Client: The target is a DUF86 domain-containing protein from Leptospira.

Target sequence: MPRDIIVLIEDILKAIDEIFEFVNDITDLNQYRNDVLRKRAVERNLEIIGEVVKKIPDSIKFKNPDVEWRQIAGLRDFIAHGYFEIDDEIIWNTVQVHLKPFRERIKLIQNQV

Starting minibinder: MTREEKEKIVKKERALANKLAKERIQEVADEGADDGVIGAKAAAVVGAYFEKLKALMDFLNSD

Co-folded model of the target and the binder:
Amino acid sequence: MPRDIIVLIEDILKAIDEIFEFVNDITDLNQYRNDVLRKRAVERNLEIIGEVVKKIPDSIKFKNPDVEWRQIAGLRDFIAHGYFEIDDEIIWNTVQVHLKPFRERIKLIQNQV
Amino acid sequence: MTREEKEKIVKKERALANKLAKERIQEVADEGADDGVIGAKAAAVVGAYFEKLKALMDFLNSD
Repeated sequence: MPRDIIVLIEDILKAIDEIFEFVNDITDLNQYRNDVLRKRAVERNLEIIGEVVKKIPDSIKFKNPDVEWRQIAGLRDFIAHGYFEIDDEIIWNTVQVHLKPFRERIKLIQNQV
Repeated sequence: MTREEKEKIVKKERALANKLAKERIQEVADEGADDGVIGAKAAAVVGAYFEKLKALMDFLNSD
């Protein structure tokens, strides 16, 4: 358990930091929307985060009951290969405004391990 | 139910899901509280949105 949870948390942090790298030279929604390669890379890393969050042990989730763990695990349900495109504005705004705060919460949870 | 009937439902529900997710992301940003709490809330909003889109796709493709 302790070793597995350390790796899981590090995998989340790495996936987040890679998203920042993917978009670091993109300046607005239209540029993001039209950069299919970077967009798919961001979407894949969000899916990875959801997959890893699903594996987080209940012991950690119970220590952080304000976090909507099940909903965050929904990130693994990305459907880029299906019939529906994700609304790029939702993803872009999340990356630009909320991903850094999310990273900070994961760092706080890391301190509990 | 016919495929055409399912497509009409999916179109309406997808438009609603997009609208609600955009509104919730903005509401989380406007809360302005603990940054870590805000980030976790936003991640959950996007996760629920993905889950809803998956359910709609499954509905459209169901027998």

Consultant: Everything I say about structures and binding rests on computational prediction rather than measurement.

Client: What is your verdict on glutamate in place of the binder's Asn61, a second-helix residue with no steady target contact: a help, a hindrance, or neither?

Consultant: A severe hindrance, by prediction, so the starting design remains the current lead. The mutant cannot be placed reliably on the target. It adds a negative charge near the helix's end, but the contacts don't explain the loss.

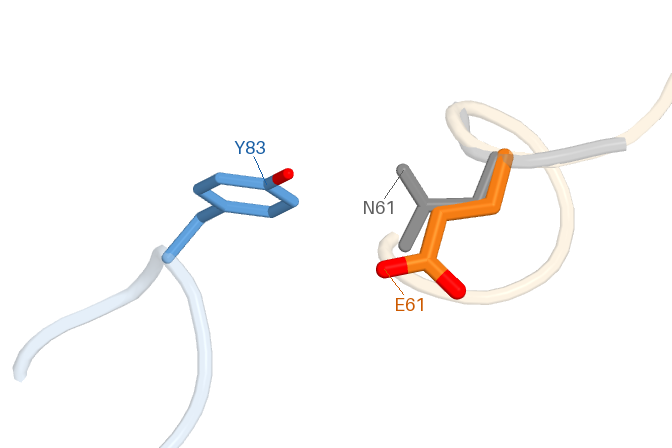
Glutamate (orange) in place of binder Asn61 (gray), overlaid on the earlier pose, with target Tyr83 (blue). Each close-up shows one of several predicted models, with close polar atoms joined by dashes; some don't hold up in repeat predictions, and the text doesn't count them.

Client: Binder Val37, in the second helix, grazes target Asp66 and Arg105. How does aspartate in its place affect the favourability of binding?

Consultant: Predicted favourability goes down sharply, and no dependable binding mode emerges. A carboxylate here may be repelled by target Asp66.

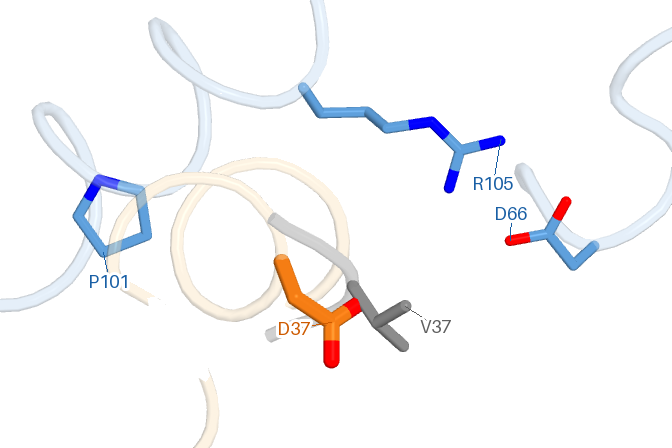
Aspartate in place of binder Val37, overlaid on the earlier pose, with target Asp66, Pro101 and Arg105.

Client: What is the expected outcome of alanine in place of Gly39, where the same helix brushes target His98, Pro101 and Phe102?

Consultant: Probably much diminished binding, with no clear docking position. In this design, the helix may sit where even an added methyl group is hard to accommodate.

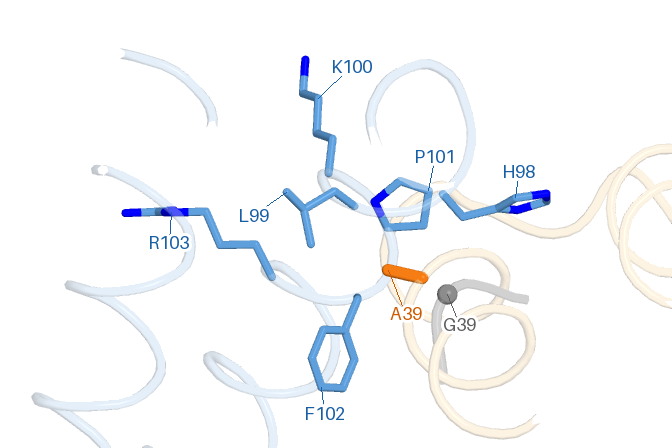
Alanine in place of binder Gly39, overlaid on the earlier pose, with target His98, Pro101 and Phe102.

Client: Binder Val46, midway along that helix, rests against target Leu75 and Thr94. Does tyrosine in its place improve binding?

Consultant: No, predicted binding is far worse, and the mutant finds no convincing fit. The rigid ring and its polar hydroxyl probably suit this largely nonpolar space poorly.

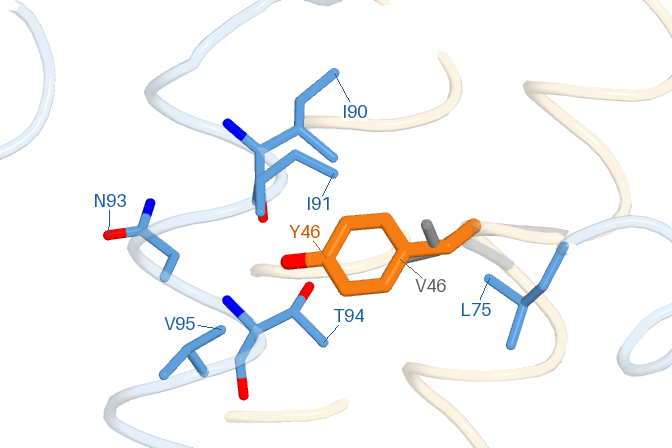
Tyrosine in place of binder Val46, overlaid on the earlier pose, with target Leu75, Ile91 and Thr94.

Client: With glycine in place of Asp34, a binder loop residue without steady target contact, is binding tighter or looser?

Consultant: Tighter, as modelled, and this mutant becomes the current lead. Glycine makes no lasting contact either, so the cause may be indirect: its backbone freedom could ease the turn between the helices.

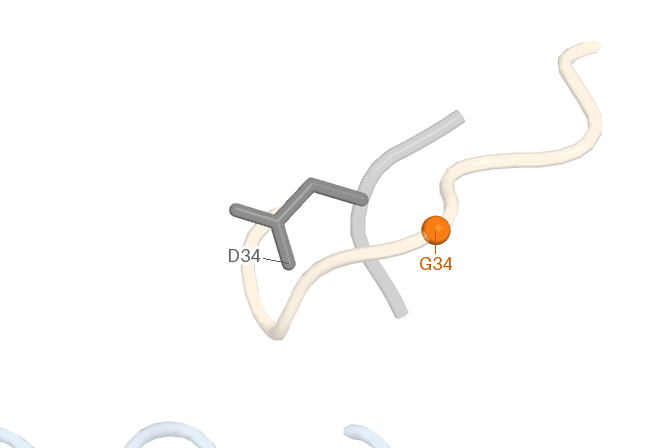
Glycine in place of binder Asp34, with no target residue near enough to draw.

Client: Ala43, in the binder's second helix, meets target Ile72 and Phe102. Isoletherefore in its place, with its larger side chain: good or bad for binding?

Consultant: Good; predicted affinity rises greatly with isoleucine, and Ile43 joins Gly34 in the current lead. It meets the same two partners and probably fills the hydrophobic space between them more fully. The gain comes although binder Ile25 and Val28 lose their hold on target His98, and binder Ala40 on target Val67.

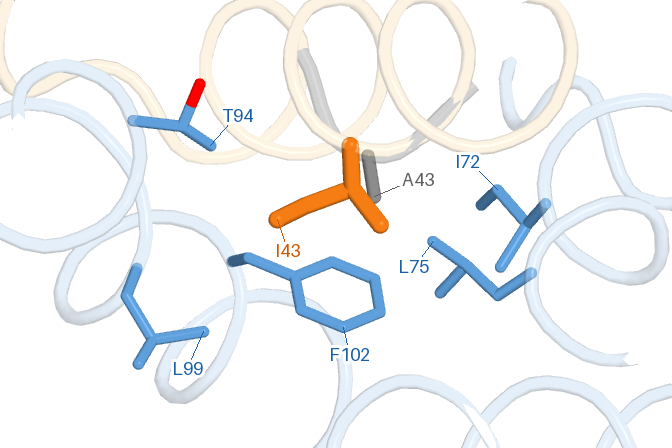
Isoleucine in place of binder Ala43, with target Ile72, Leu75 and Phe102.

Client: Further along, binder Glu51 forms a salt bridge with target Arg70 but lies near the like charge of target Asp77. Is leucine in its place a help or a hindrance?

Consultant: Neither, really, in the predictions, so glutamate stays. Leucine lies against target Gly74 and Asp77, with some contacts shifting elsewhere. Removing an attraction and a repulsion together may roughly cancel out.

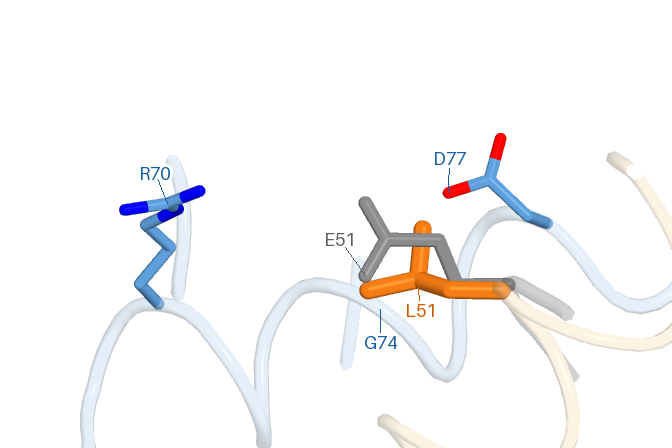
Leucine in place of binder Glu51, with target Arg70, Gly74 and Asp77.

Client: Arg14, in the binder's first helix, leans on target Phe84 and hydrogen-bonds to the backbone of target Glu85. How does lysine in its place affect favourability?

Consultant: Computed favourability is essentially unaffected, and arginine stays. Lysine keeps both interactions, suggesting that either long, positive side chain suits this target loop.

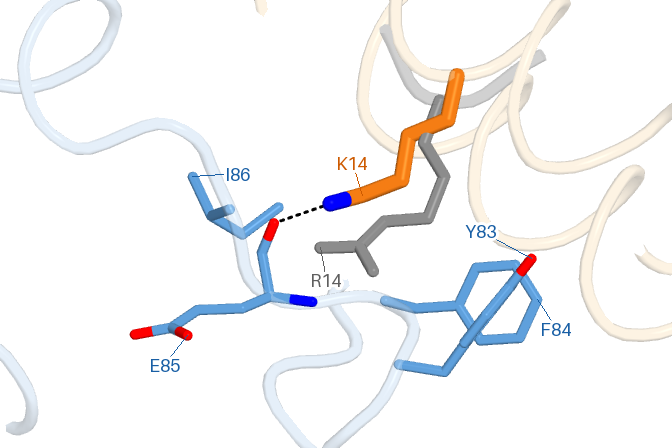
Lysine in place of binder Arg14, with target Phe84 and Glu85.

Client: Gly36, early in the binder's second helix, skims target Pro101, Phe102 and Arg105. What do you expect from tyrosine in its place?

Consultant: Probably unchanged binding, so it isn't carried forward. The ring spreads over target Pro101, Glu104, Arg105 and Leu108. Covering this partly charged surface may bring too little benefit to matter.

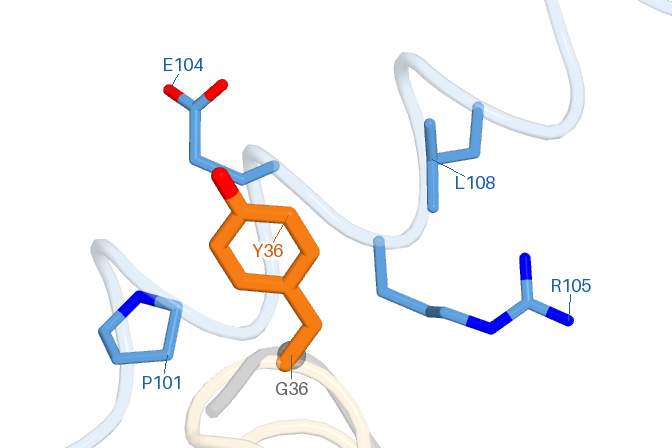
Tyrosine in place of binder Gly36, with target Pro101, Glu104, Arg105 and Leu108.

Client: Does serine in place of binder Ala44, a second-helix residue touching target Glu68, improve binding?

Consultant: No, it's predicted to be roughly neutral, and alanine stays. Serine hydrogen-bonds to target Glu68 and Gln71, but those bonds may only repay the cost of taking the polar groups away from water.

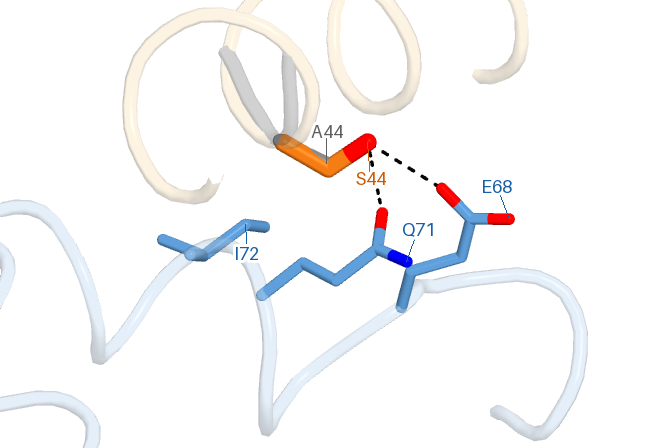
Serine in place of binder Ala44, with target Glu68, Gln71 and Ile72.

Client: Binder Met57, late in that helix, sits against target Ile79 and Phe84. Is a mutant with lysine in its place tighter or looser than the current lead?

Consultant: Neither; modelled affinity is about the same, and methionine stays. Lysine reaches both partners, its long carbon chain probably standing in for methionine's.

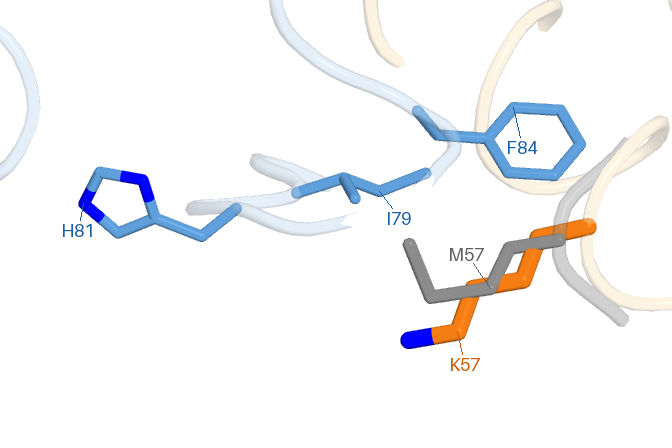
Lysine in place of binder Met57, with target Ile79, His81 and Phe84.

Client: Back to binder Ala44, against target Glu68. Valine in its place: good or bad for binding?

Consultant: Bad; predicted binding drops steeply, even though valine touches target Gln71 and Ile72 as well as Glu68. Since serine is tolerated, the likely problem is branched bulk where the two proteins approach closely. Added contact need not mean a better fit.

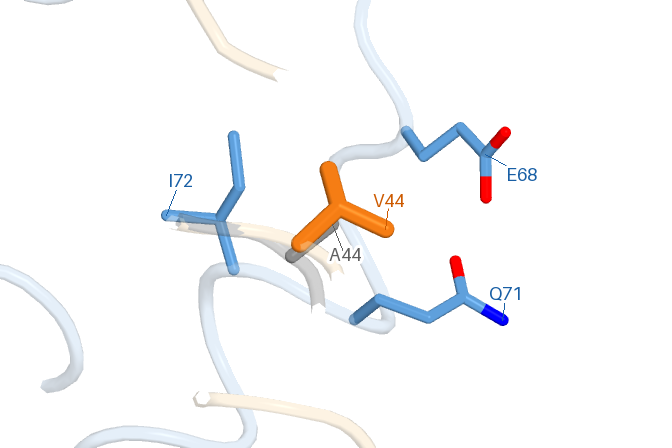
Valine in place of binder Ala44, with target Glu68, Gln71 and Ile72.

Client: What is your verdict on methionine in place of binder Val46, which contacts target Leu75 and Thr94?

Consultant: Neither help nor hindrance, as computed, so valine stays. Methionine also reaches the target's Leu46 and Ile91, while binder Arg14 loses its hydrogen bond to target Glu85. A flexible nonpolar chain can probably adapt to this space in a way that tyrosine's ring cannot.

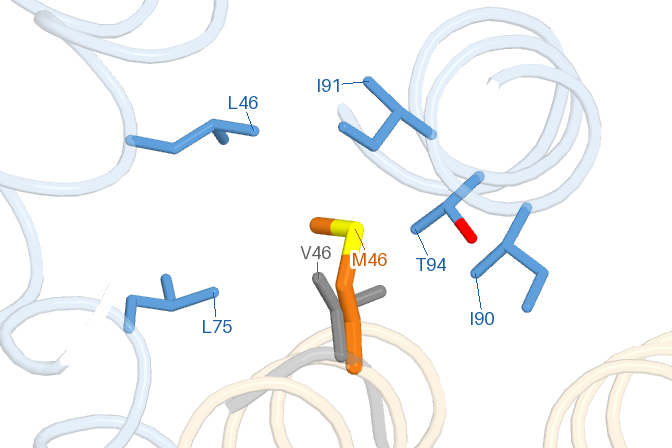
Methionine in place of binder Val46, with target Leu46, Leu75, Ile91 and Thr94.

Client: Val28, in the binder's first helix, only just reaches target His98. How does leucine in its place affect favourability?

Consultant: Predicted favourability goes up, and the current lead now carries Leu28, Gly34 and Ile43. Leucine's own contact with His98 remains faint, but binder Ile25 regains its backbone hydrogen bond to that target residue. Leucine favours helices more than valine does and may steady this stretch.

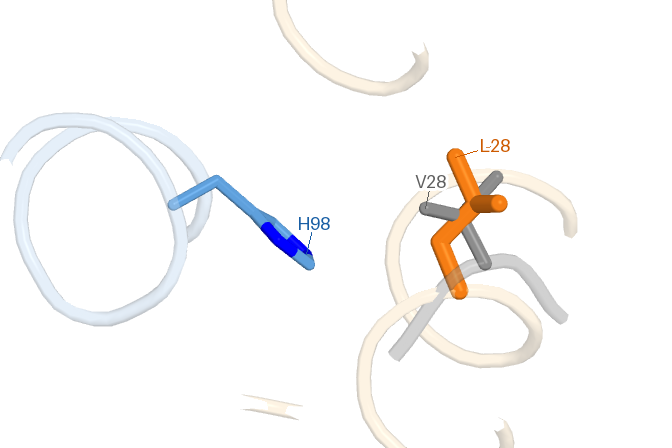
Leucine in place of binder Val28, with target His98.

Client: What is the expected outcome of tryptophan in place of binder Glu51, which pairs with target Arg70 close to target Asp77?

Consultant: Probably unchanged binding, so glutamate remains. The large ring merely grazes target Gly74 and Asp77. As with leucine here, relief from repulsion may offset the lost salt bridge.

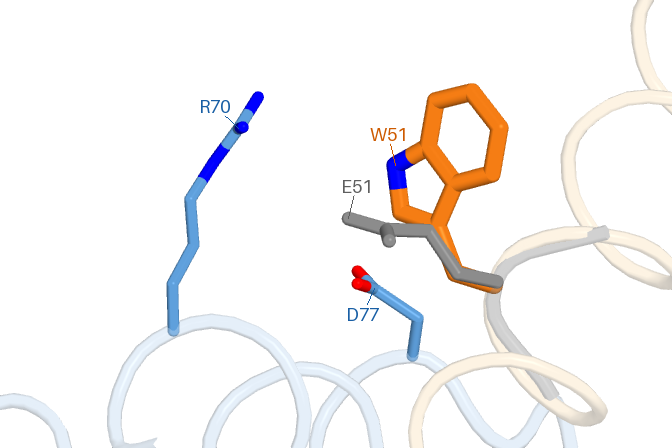
Tryptophan in place of binder Glu51, with target Arg70 and Asp77.

Client: Binder Lys22, in the first helix, forms salt bridges with target Asp87 and Glu89 and touches target Ile90. Does arginine in its place improve binding?

Consultant: No, the prediction is roughly neutral, and lysine stays. Arginine keeps the bridge to target Asp87 and rests on target Glu89. A positive charge near this acidic patch may matter more than the exact pairing.

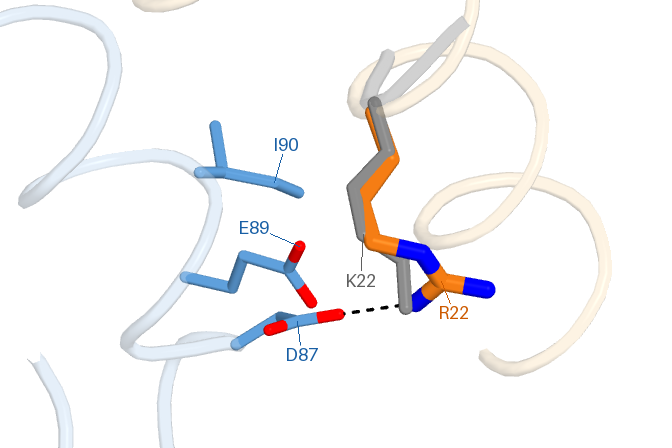
Arginine in place of binder Lys22, with target Asp87, Glu89 and Ile90.

Client: Binder Gly39 still lightly touches target His98, Pro101 and Phe102. With tyrosine in its place, is binding tighter or looser?

Consultant: Far looser, by prediction. Tyrosine lies against target Pro101 and Arg105, and binder Met57 picks up target Tyr83. The ring is probably too large for this close approach and may disturb how the helix sits.

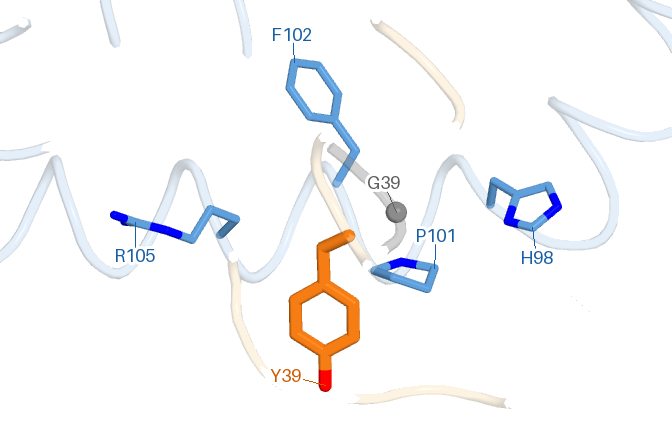
Tyrosine in place of binder Gly39, with target His98, Pro101, Phe102 and Arg105.

Client: Lysine in place of binder Met57 again, now with Leu28 present and methionine still against target Ile79 and Phe84: good or bad?

Consultant: Neither, really. Predicted binding holds steady, and methionine is kept. Lysine preserves both contacts, and binder Phe50 gains one with target Asp77. Again, a long carbon chain seems sufficient.

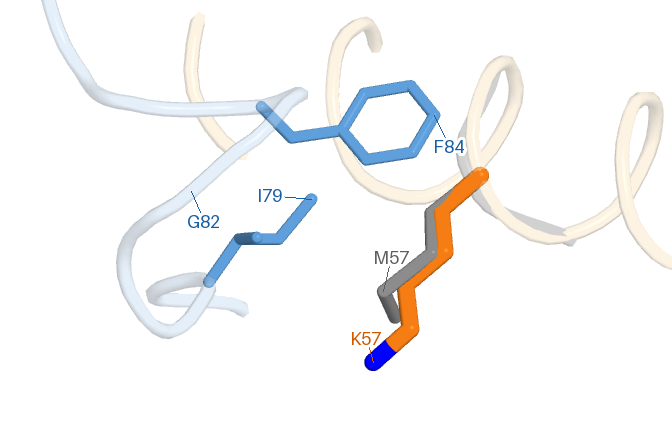
Lysine in place of binder Met57, with target Ile79, Gly82 and Phe84.

Client: And alanine in place of binder Gly39, beside target His98, Pro101 and Phe102, this time in the current lead: a help, a hindrance, or neither?

Consultant: Neither, in the predictions, so glycine stays. Alanine settles against those same residues. This substitution is very damaging in the starting design, so the changes carried forward may anchor or seat the helix well enough to tolerate a methyl group. Which of them is responsible is unclear.

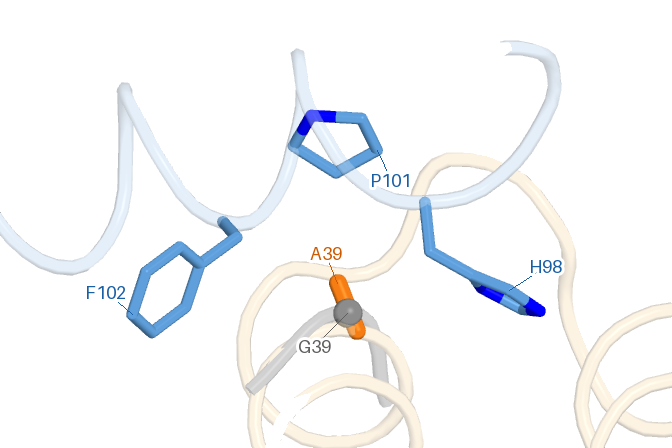
Alanine in place of binder Gly39, with target His98, Pro101 and Phe102.

Client: Which design ranks best overall?

Consultant: The one with leucine in place of Val28, glycine in place of Asp34 and isoleucine in place of Ala43. It is predicted to bind far better than the starting design, with a confidently modelled interface.

Its sequence: MTREEKEKIVKKERALANKLAKERIQELADEGAGDGVIGAKAIAVVGAYFEKLKALMDFLNSD

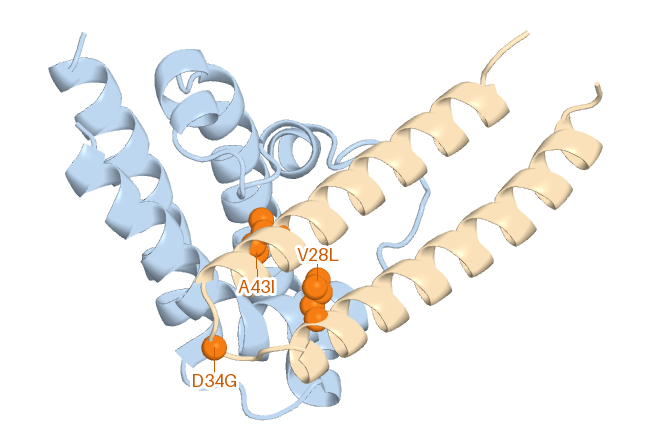
The whole final complex, with the target pale blue, the binder pale orange and the substituted Leu28, Gly34 and Ile43 as orange spheres.

Client: So what does this target want from a binder?

Consultant: The predictions favour a hydrophobic face on the binder's second helix. Position 43 does much better with isoleucine than alanine against target Ile72 and Phe102, and position 46 accepts valine or methionine against target Leu75 and Thr94. Binder Tyr49 and Phe50 meet nonpolar target residues including Ile86, while binder Val10, Leu56 and Leu60 gather around target Phe84, though no mutant tests these positions.

On the first helix, lysine and arginine serve about equally at binder position 14, by target Phe84 and Glu85, and at 22, by target Asp87 and Glu89. Leucine at binder position 28 and glycine at 34 are favoured despite little or no direct contact. Binder positions 36, 51 and 57 tolerate the alternatives tried without gaining from them.

The predictions also favour small side chains at binder positions 39, where glycine is safest, and 44, where alanine or serine fits. They argue against tyrosine at 39 or 46, valine at 44, aspartate at 37 and glutamate at 61.